# Minibinder variants against a Caulobacteraceae glutathione S-transferase family protein

Target sequence: MKLYSVDLSPYATRVRMAIHAKGLDVEIAPPPGGDLKSAEYLAVNPMGKIPALVLDDGTVIPESDTIVEYLEDAYPQRPLRPATPEGKARARLIARVAELYVMTQGLTLFGQMNPAARDQAVVDDAFGKIDEALVHLNHVMGPGPYAVEGDLTTADCALVPLLFFMGVFGQVFGKGDVMAKYGKLGPYWAFIQTDPVMAEGIAEMAEALRVRMGGG

Starting binder sequence: SDDDDEELKREIQEGLKIIDELAEGLNISDEQKAAKALIALIENVPDPTEEQKDILKMVKLMLAFSFMIQ

This is the structural model for those sequences.
């Protein structure tokens, strides 16, 4: 199998983390020429998005959540799903709240990154909405130390790359540690960096950022 | 010369304006192309000003973030 991945993508990192947690042997490759709109990449994935998993028979599975569900169905020996229906629902809910409500504001903030052209009212509104989303995320998180409970799950694979992303935005916009004030999310972020699989995924994103900033 | 320096400053500011508009419109692929072009322009300056170095760092950060939201 082959995964088309971009190192800084939180959605691609979600899949890489699941692959590593399950001990799967998957080739990780960038899109051809680094261009998601190239004819060569669009022939693989007409959606023109990352990640995309190519199976040995040539079948292509796009969408990071769908790819992770496929890996869980195809390789059940090292499960990343909670054992109970309630735990499975919590894992899906955590991922969904993070994606729908936190990541949406990341798109708004991307348009505000140049301080000279920044509308501070737009930035303040976006961080207000991030705080509302983090209240909800903190509420739906499990008792810990992982996102659902005592084991690494698909929820952690989804959540950790997005929290890394939020951490970087917090620094860029002078908001500090946006997670520290939340009773579950703050301790969670400190704990999850001690998990070897999550730490490796975070380190991959951090190194990719360092290199792209001019690793010279 | 002073005329060459002013032309360079104007070219950099035009590039930034294009990048900002593309980023705000979430035109990620064209933002990436414009950011790469502006980076190449500034990196070819033999003795960049502190302002030009700051612009370079910011545009590299915008380009990196484009891969985070992609």
């Amino acid at each position: 199998m082959k995964l088309y991945s971009v190192d800084l993508s939180p959605y691609a990192t979600r899949v890489r983390m699941a692959i590593h947690a399950k001990g799967l042997d998957v080739e990780i490759a960038p899109p051809p020429g680094g261009d998601l709109k190239s004819a060569e990449y669009l022939a693989v994935n007409p959606m023109g998005k990352i990640p995309a998993l190519v199976l040995d028979d040539g079948t292509v599975i796009p969408e990071s959540d769908t790819i992770v569900e496929y890996l869980e169905d195809a390789y059940p020996q090292r499960p990343l799903r909670p054992a109970t229906p309630e735990g499975k629902a919590r894992a899906r809910l955590i991922a969904r709240v993070a994606e729908l409500y936190v990541m949406t504001q990341g798109l708004t903030l991307f348009g505000q990154m140049n301080p000279a052209a920044r509308d501070q009212a737009v930035v303040d509104d976006a961080f207000g909405k991030i705080d509302e989303a983090l209240v909800h995320l903190n509420h739906v998180m499990g008792p810990g130390p992982y996102a659902v409970e005592g084991d690494l799950t698909t929820a952690d694979c989804a959540l950790v790359p997005l929290l890394f992303f939020m951490g970087v935005f917090g620094q860029v916009f002078g908001k500090g540690d946006v997670m520290a004030k939340y009773g579950k999310l703050g301790p969670y972020w400190a704990f999850i960096q001690t998990d070897p699989v999550m730490a490796e995924g975070i380190a991959e994103m951090a190194e990719a950022l360092r290199v792209r900033m001019g690793g010279g | 010369s002073d005329d060459d320096d002013e032309e360079l400053k104007r070219e950099i500011q035009e590039g930034l304006k294009i990048i900002d508009e593309l980023a705000e419109g979430l035109n990620i692929s064209d933002e990436q192309k414009a950011a790469k072009a502006l980076i190449a322009l500034i990196e070819n300056v033999p003795d960049p000003t502190e302002e030009q170095k700051d612009i370079l760092k910011m545009v590299k950060l915008m380009l990196a973030f484009s891969f985070m939201i992609q």

None of these binders was made or tested; all structures and binding effects are predictions.

## Helix 3 and its neighbours

L26A+K60R+M68F greatly reduced predicted binding relative to the starting design, which remained the reference. In that design, the binder's loop residue Leu26 lay against target Leu107, while on helix 3 Lys60 met target Met213 and Met68 met target Leu8, Phe165 and Leu209. Alanine shortens a nonpolar side chain and phenylalanine stiffens a flexible one, but the variant could not be placed reliably, so the cause stayed unclear.

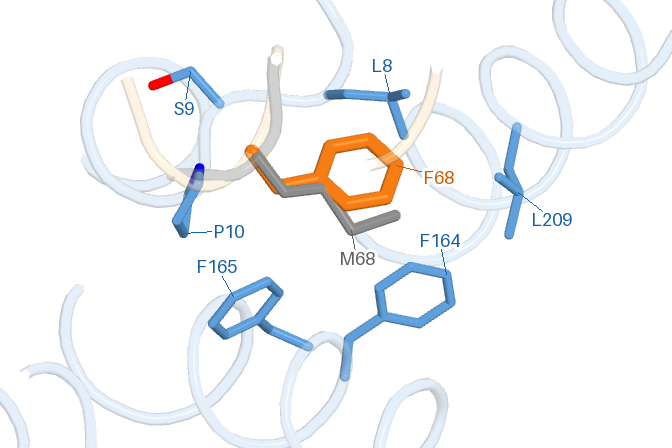
M68F overlaid on the earlier pose, with the old side chain gray, the new one orange and target residues, including Leu8, Phe165 and Leu209, blue. Only one of the repeated predictions is pictured each time, with dashes for its possible hydrogen bonds; the discussion ignores those that don't recur across predictions.

E31R+M58S+L61F was predicted to be severely damaging and was dropped. Binder Glu31, on helix 2, had touched target Phe110; on helix 3, Met58 had touched target Asn114, and Leu61 target Met113, Val172 and Met213. A ring at 61 might have crowded those nonpolar neighbours, though no dependable pose emerged to test that idea.

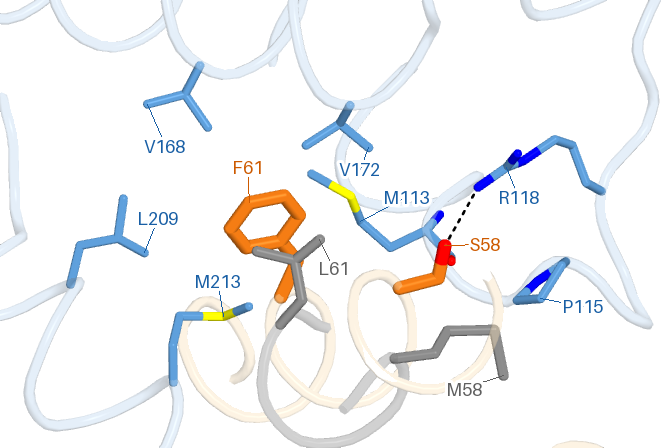
L61F and M58S near target Met113, Pro115, Val172 and Met213.

## The surface around target Asn114 and Phe110

D20T improved predicted binding and became the reference. On helix 1, threonine kept the aspartate's hydrogen bond to target Asn114 but no longer reached target Ala117, and binder Ile28 lost contact with target Phe110. The gain may have come from making that bond with a neutral group, which costs less to strip of water than a carboxylate.

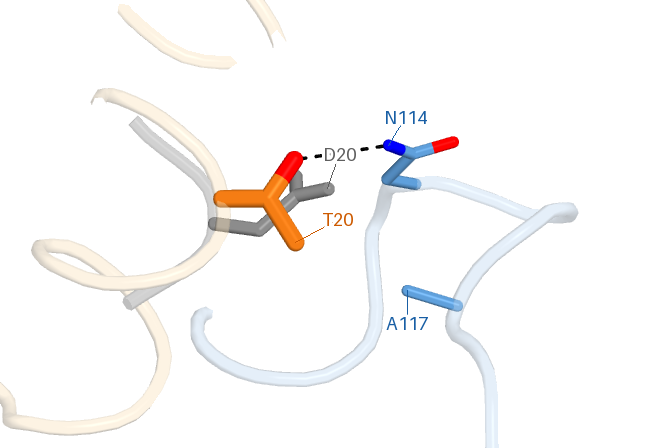
D20T beside target Asn114 and Ala117.

With M58T+F65M, predicted affinity increased, and both mutations were carried forward. Thr58 only grazed target Asn114, where methionine had packed. Met65 retained the phenylalanine's contacts with target Phe110, Met113, Phe165, Val168 and Phe169, giving up Val172. Elsewhere, binder Leu16 reached target Asn114, Glu24 reached target Gly111, and Ile28 returned to target Phe110. Smaller side chains may have let the helices settle closer, although neither mutation was tested alone.

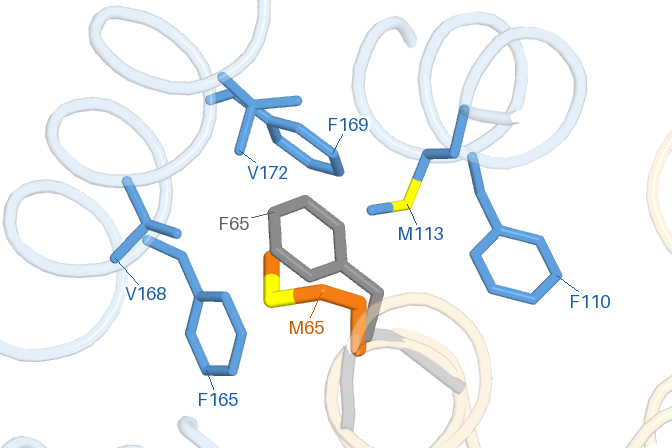
F65M among target Phe110, Met113, Phe165, Val168, Phe169 and Val172.

## Along helix 3 and toward the C-terminus

Predicted binding was essentially unchanged by D54S+K57Y+Q70N, so the reference stood. Binder position 54 had no lasting target contact with either residue. Tyr57 rested on target Met213, which lysine had only brushed, while the shorter Asn70 left target Leu36 and skimmed target Tyr11 and Lys49. These peripheral changes may have been minor or may have cancelled out.

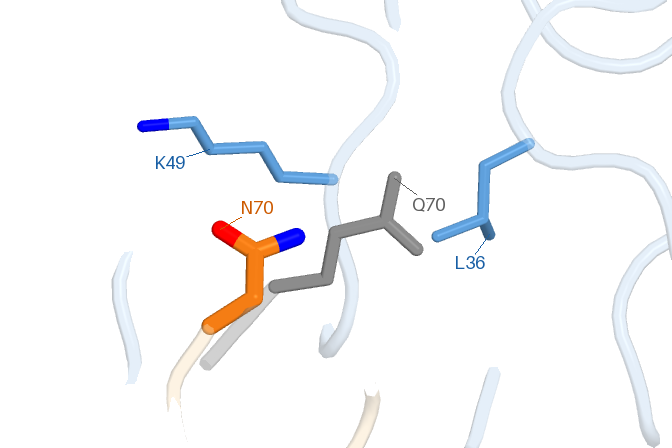
Q70N near target Leu36 and Lys49.

Predicted affinity decreased sharply with L16I+L61M+A64L, which was set aside. In the reference, binder Leu16 touched target Asn114, Leu61 sat against target Met113, Val172 and Met213, and Ala64 faced target Arg212. Leucine at 64 could have been too bulky, but the variant's placement was too uncertain to blame any one mutation.

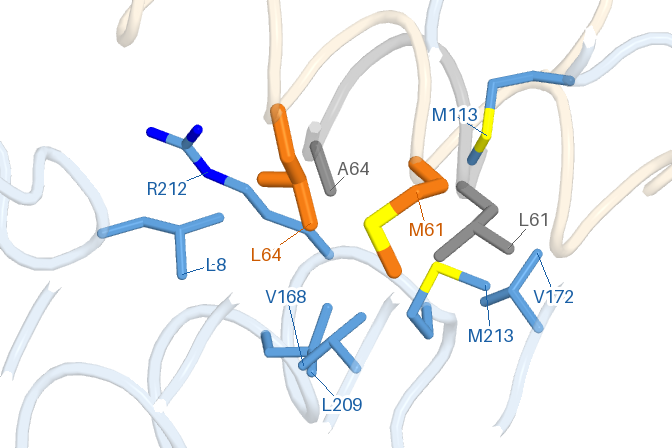
L61M and A64L near target Met113, Val172, Arg212 and Met213.

K60L alone greatly reduced predicted binding and was not kept. Binder Lys60 had lain against target Met213, and no reliable pose was found with leucine. That contact did not explain the loss, since leucine normally suits a methionine neighbour. Lysine's unbranched shape or its charge may have mattered.

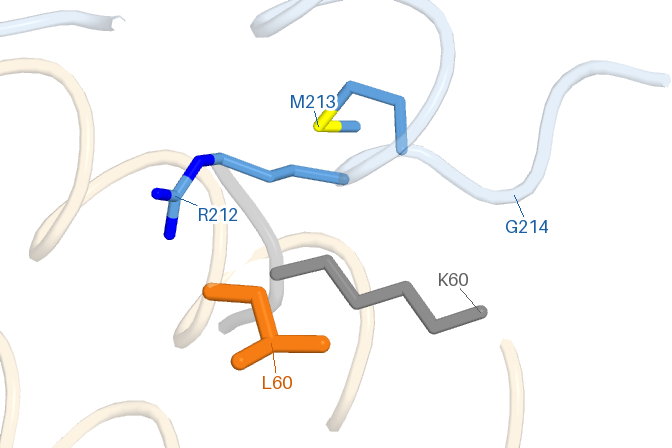
K60L overlaid on the earlier pose, beside target Arg212, Met213 and Gly214.

For E24N+F67Q+I69L, predicted affinity decreased, leaving the reference in place. Binder Asn24 made only glancing contact with target Gly111, where glutamate had packed. Gln67 kept target Val6 but exchanged Arg212 for Leu8, and Leu69 preserved the isoleucine's contacts with target Leu107 and Phe110. Putting a polar amide in place of an aromatic ring beside nonpolar residues was a plausible cost, though not an isolated one.

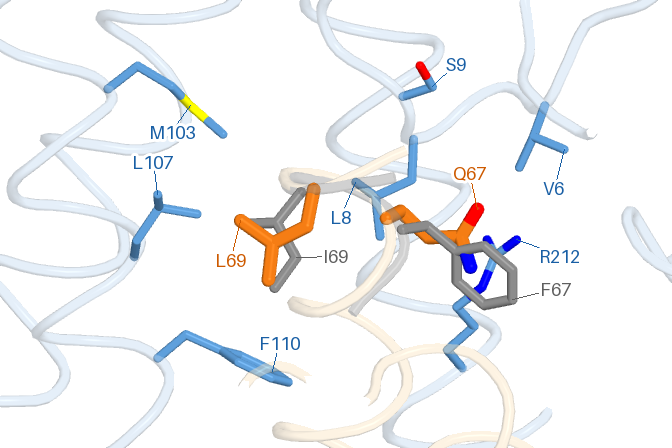
F67Q and I69L with target Val6, Leu8, Leu107, Phe110 and Arg212.

## Both sides of target Phe110

L16M+A23D+S29F was predicted to be very damaging and was discarded. Binder Met16 still touched target Asn114, and Phe29 lay more fully against target Lys37 than serine had, but Asp23 lost the alanine's contact with target Phe110. Binder Thr20 also lost its hydrogen bond, and Glu24 and Leu26 left their target partners, although Leu22 and Met62 made new contacts. A carboxylate is a poor match for an aromatic face and may have displaced helix 1.

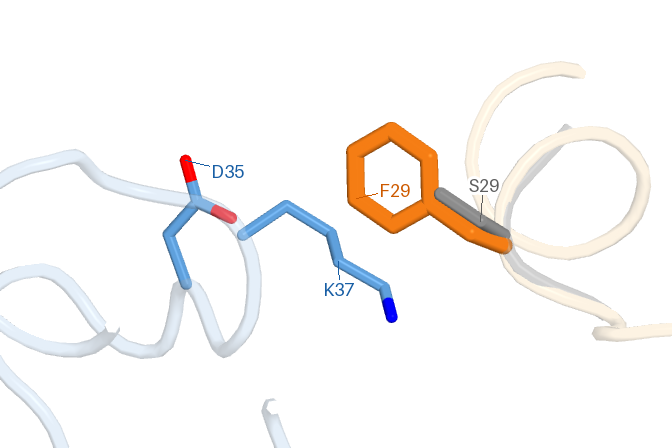
S29F beside target Asp35 and Lys37.

S66V+M68W caused a large decrease in predicted affinity and was not adopted. Binder Val66 made weaker contact with target Phe110 than serine had. Met68 by now lay against target Met103, Gly106, Phe165 and Phe169; tryptophan kept these, added Leu162 and Met166, and hydrogen-bonded to the Met103 backbone. The richer contacts did not account for the result. The bulky indole may have strained the fit, or the β-branched valine may have disturbed helix 3.

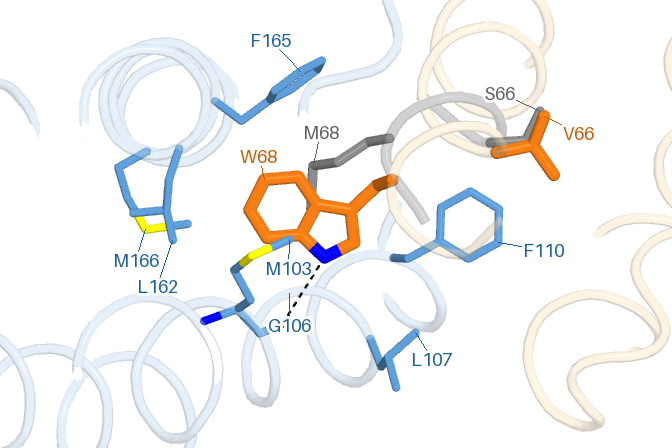
M68W and S66V with target Met103, Gly106, Phe110, Leu162, Phe165 and Met166.

## The margins of the binding surface

Q70N by itself left predicted binding about the same, and the reference kept glutamine. The binder's terminal residue went from resting on target Leu36 to lightly brushing Leu36, Gly48, Lys49 and Ile50. The Leu36 contact therefore seemed to contribute little.

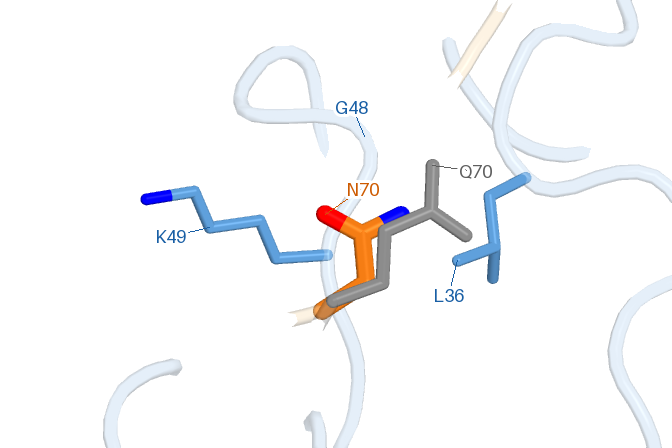
Q70N near target Leu36, Gly48 and Lys49.

Predicted binding was heavily reduced by L16T+F67M, and neither mutation was retained. Binder Leu16 had met target Asn114, and Phe67 target Val6 and Arg212. The variant had no trustworthy pose. Both mutations removed nonpolar bulk, and this further setback without the ring at 67 suggested, without proving, that the ring was useful.

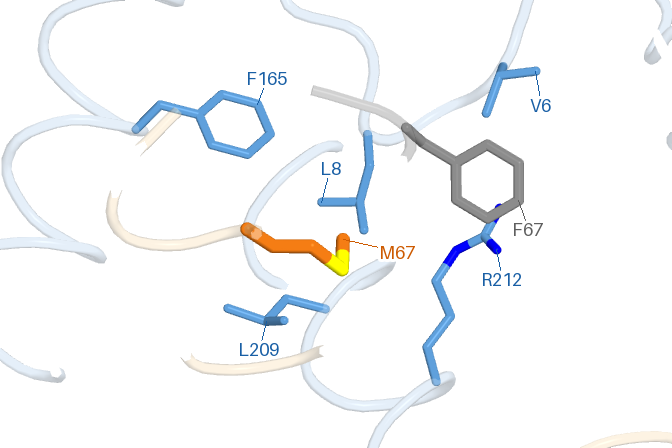
F67M overlaid on the earlier pose, near target Val6, Leu8 and Arg212.

M62I was predicted to be tolerated, without earning a place in the reference. On helix 3, isoleucine kept the methionine's contact with target Met113 and added Phe110. Binder Thr58 settled against target Asn114, while Glu31 lost target Phe110. Either nonpolar side chain appeared adequate at 62.

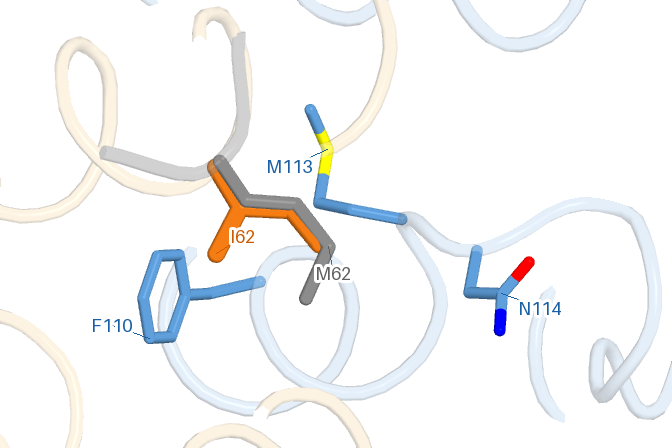
M62I beside target Phe110, Met113 and Asn114.

E24V+K57H made no appreciable difference to predicted affinity and was not carried forward. Binder Val24 touched target Gly111 as glutamate had, and His57 leaned on target Met213. As with tyrosine, closer contact from position 57 brought no evident benefit.

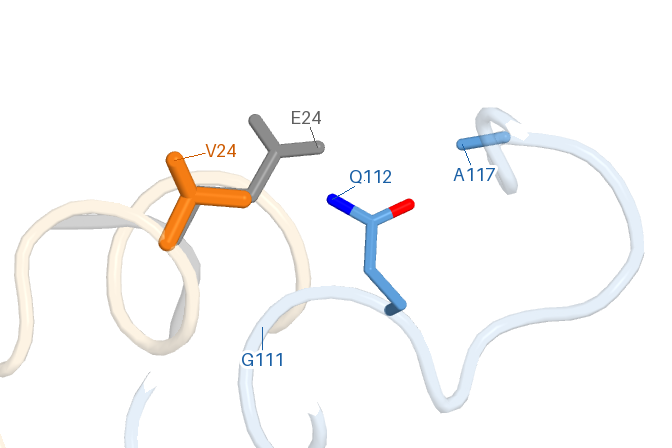
E24V near target Gly111, Gln112 and Ala117.

E24V+E31L+L41F was predicted to be advantageous and replaced the reference. Binder Val24 again met target Gly111, Leu31 took over the glutamate's contact with target Phe110, and position 41 on helix 2 remained without a steady target partner. Binder Thr58 moved against target Asn114, while Leu61 lost target Val172. Because E24V had been neutral alongside K57H, a nonpolar partner for Phe110 was an appealing explanation, but an effect of Phe41 on the binder's own fold could not be excluded.

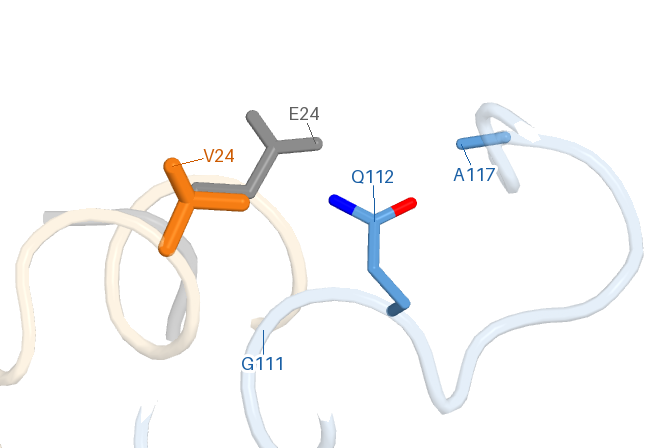
E24V with target Gly111, Gln112 and Ala117.

## What the target wants from a binder

The best design combined D20T+E24V+E31L+L41F+M58T+F65M. Its predicted binding was greatly improved over the start, and its interface was modelled with confidence.

Final binder sequence: SDDDDEELKREIQEGLKIITELAVGLNISDLQKAAKALIAFIENVPDPTEEQKDILKTVKLMLAMSFMIQ

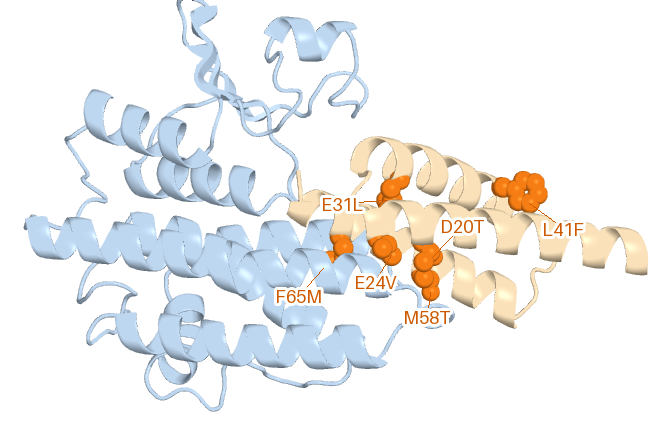
The whole final complex, with the target pale blue, the binder pale orange and side chains that differ from the start as orange spheres.

The predictions favored a largely nonpolar cover over target Phe110, supplied by binder Ala23, Ile28, Leu31, Met65 and Ile69, with the small Ser66 alongside. Flexible methionines at binder 65 and 68 suited the surface around target Phe165 and Phe169. At target Asn114, they favored a neutral hydrogen-bonding threonine at binder 20, flanked by Leu16 and Thr58.

They also favored keeping binder Lys60 and Leu61 against target Met213, and a small Ala64 and aromatic Phe67 against target Arg212. Binder positions 54, 57, 62 and 70 tolerated the substitutions tried.

The clearest thing to avoid was leucine at binder 60. On weaker evidence from combined mutations, the predictions also disfavored aspartate at 23, replacement of Leu16, Leu61 or Phe67, extra bulk at 64 or 66, and aromatic rings at 68, even when these added contacts.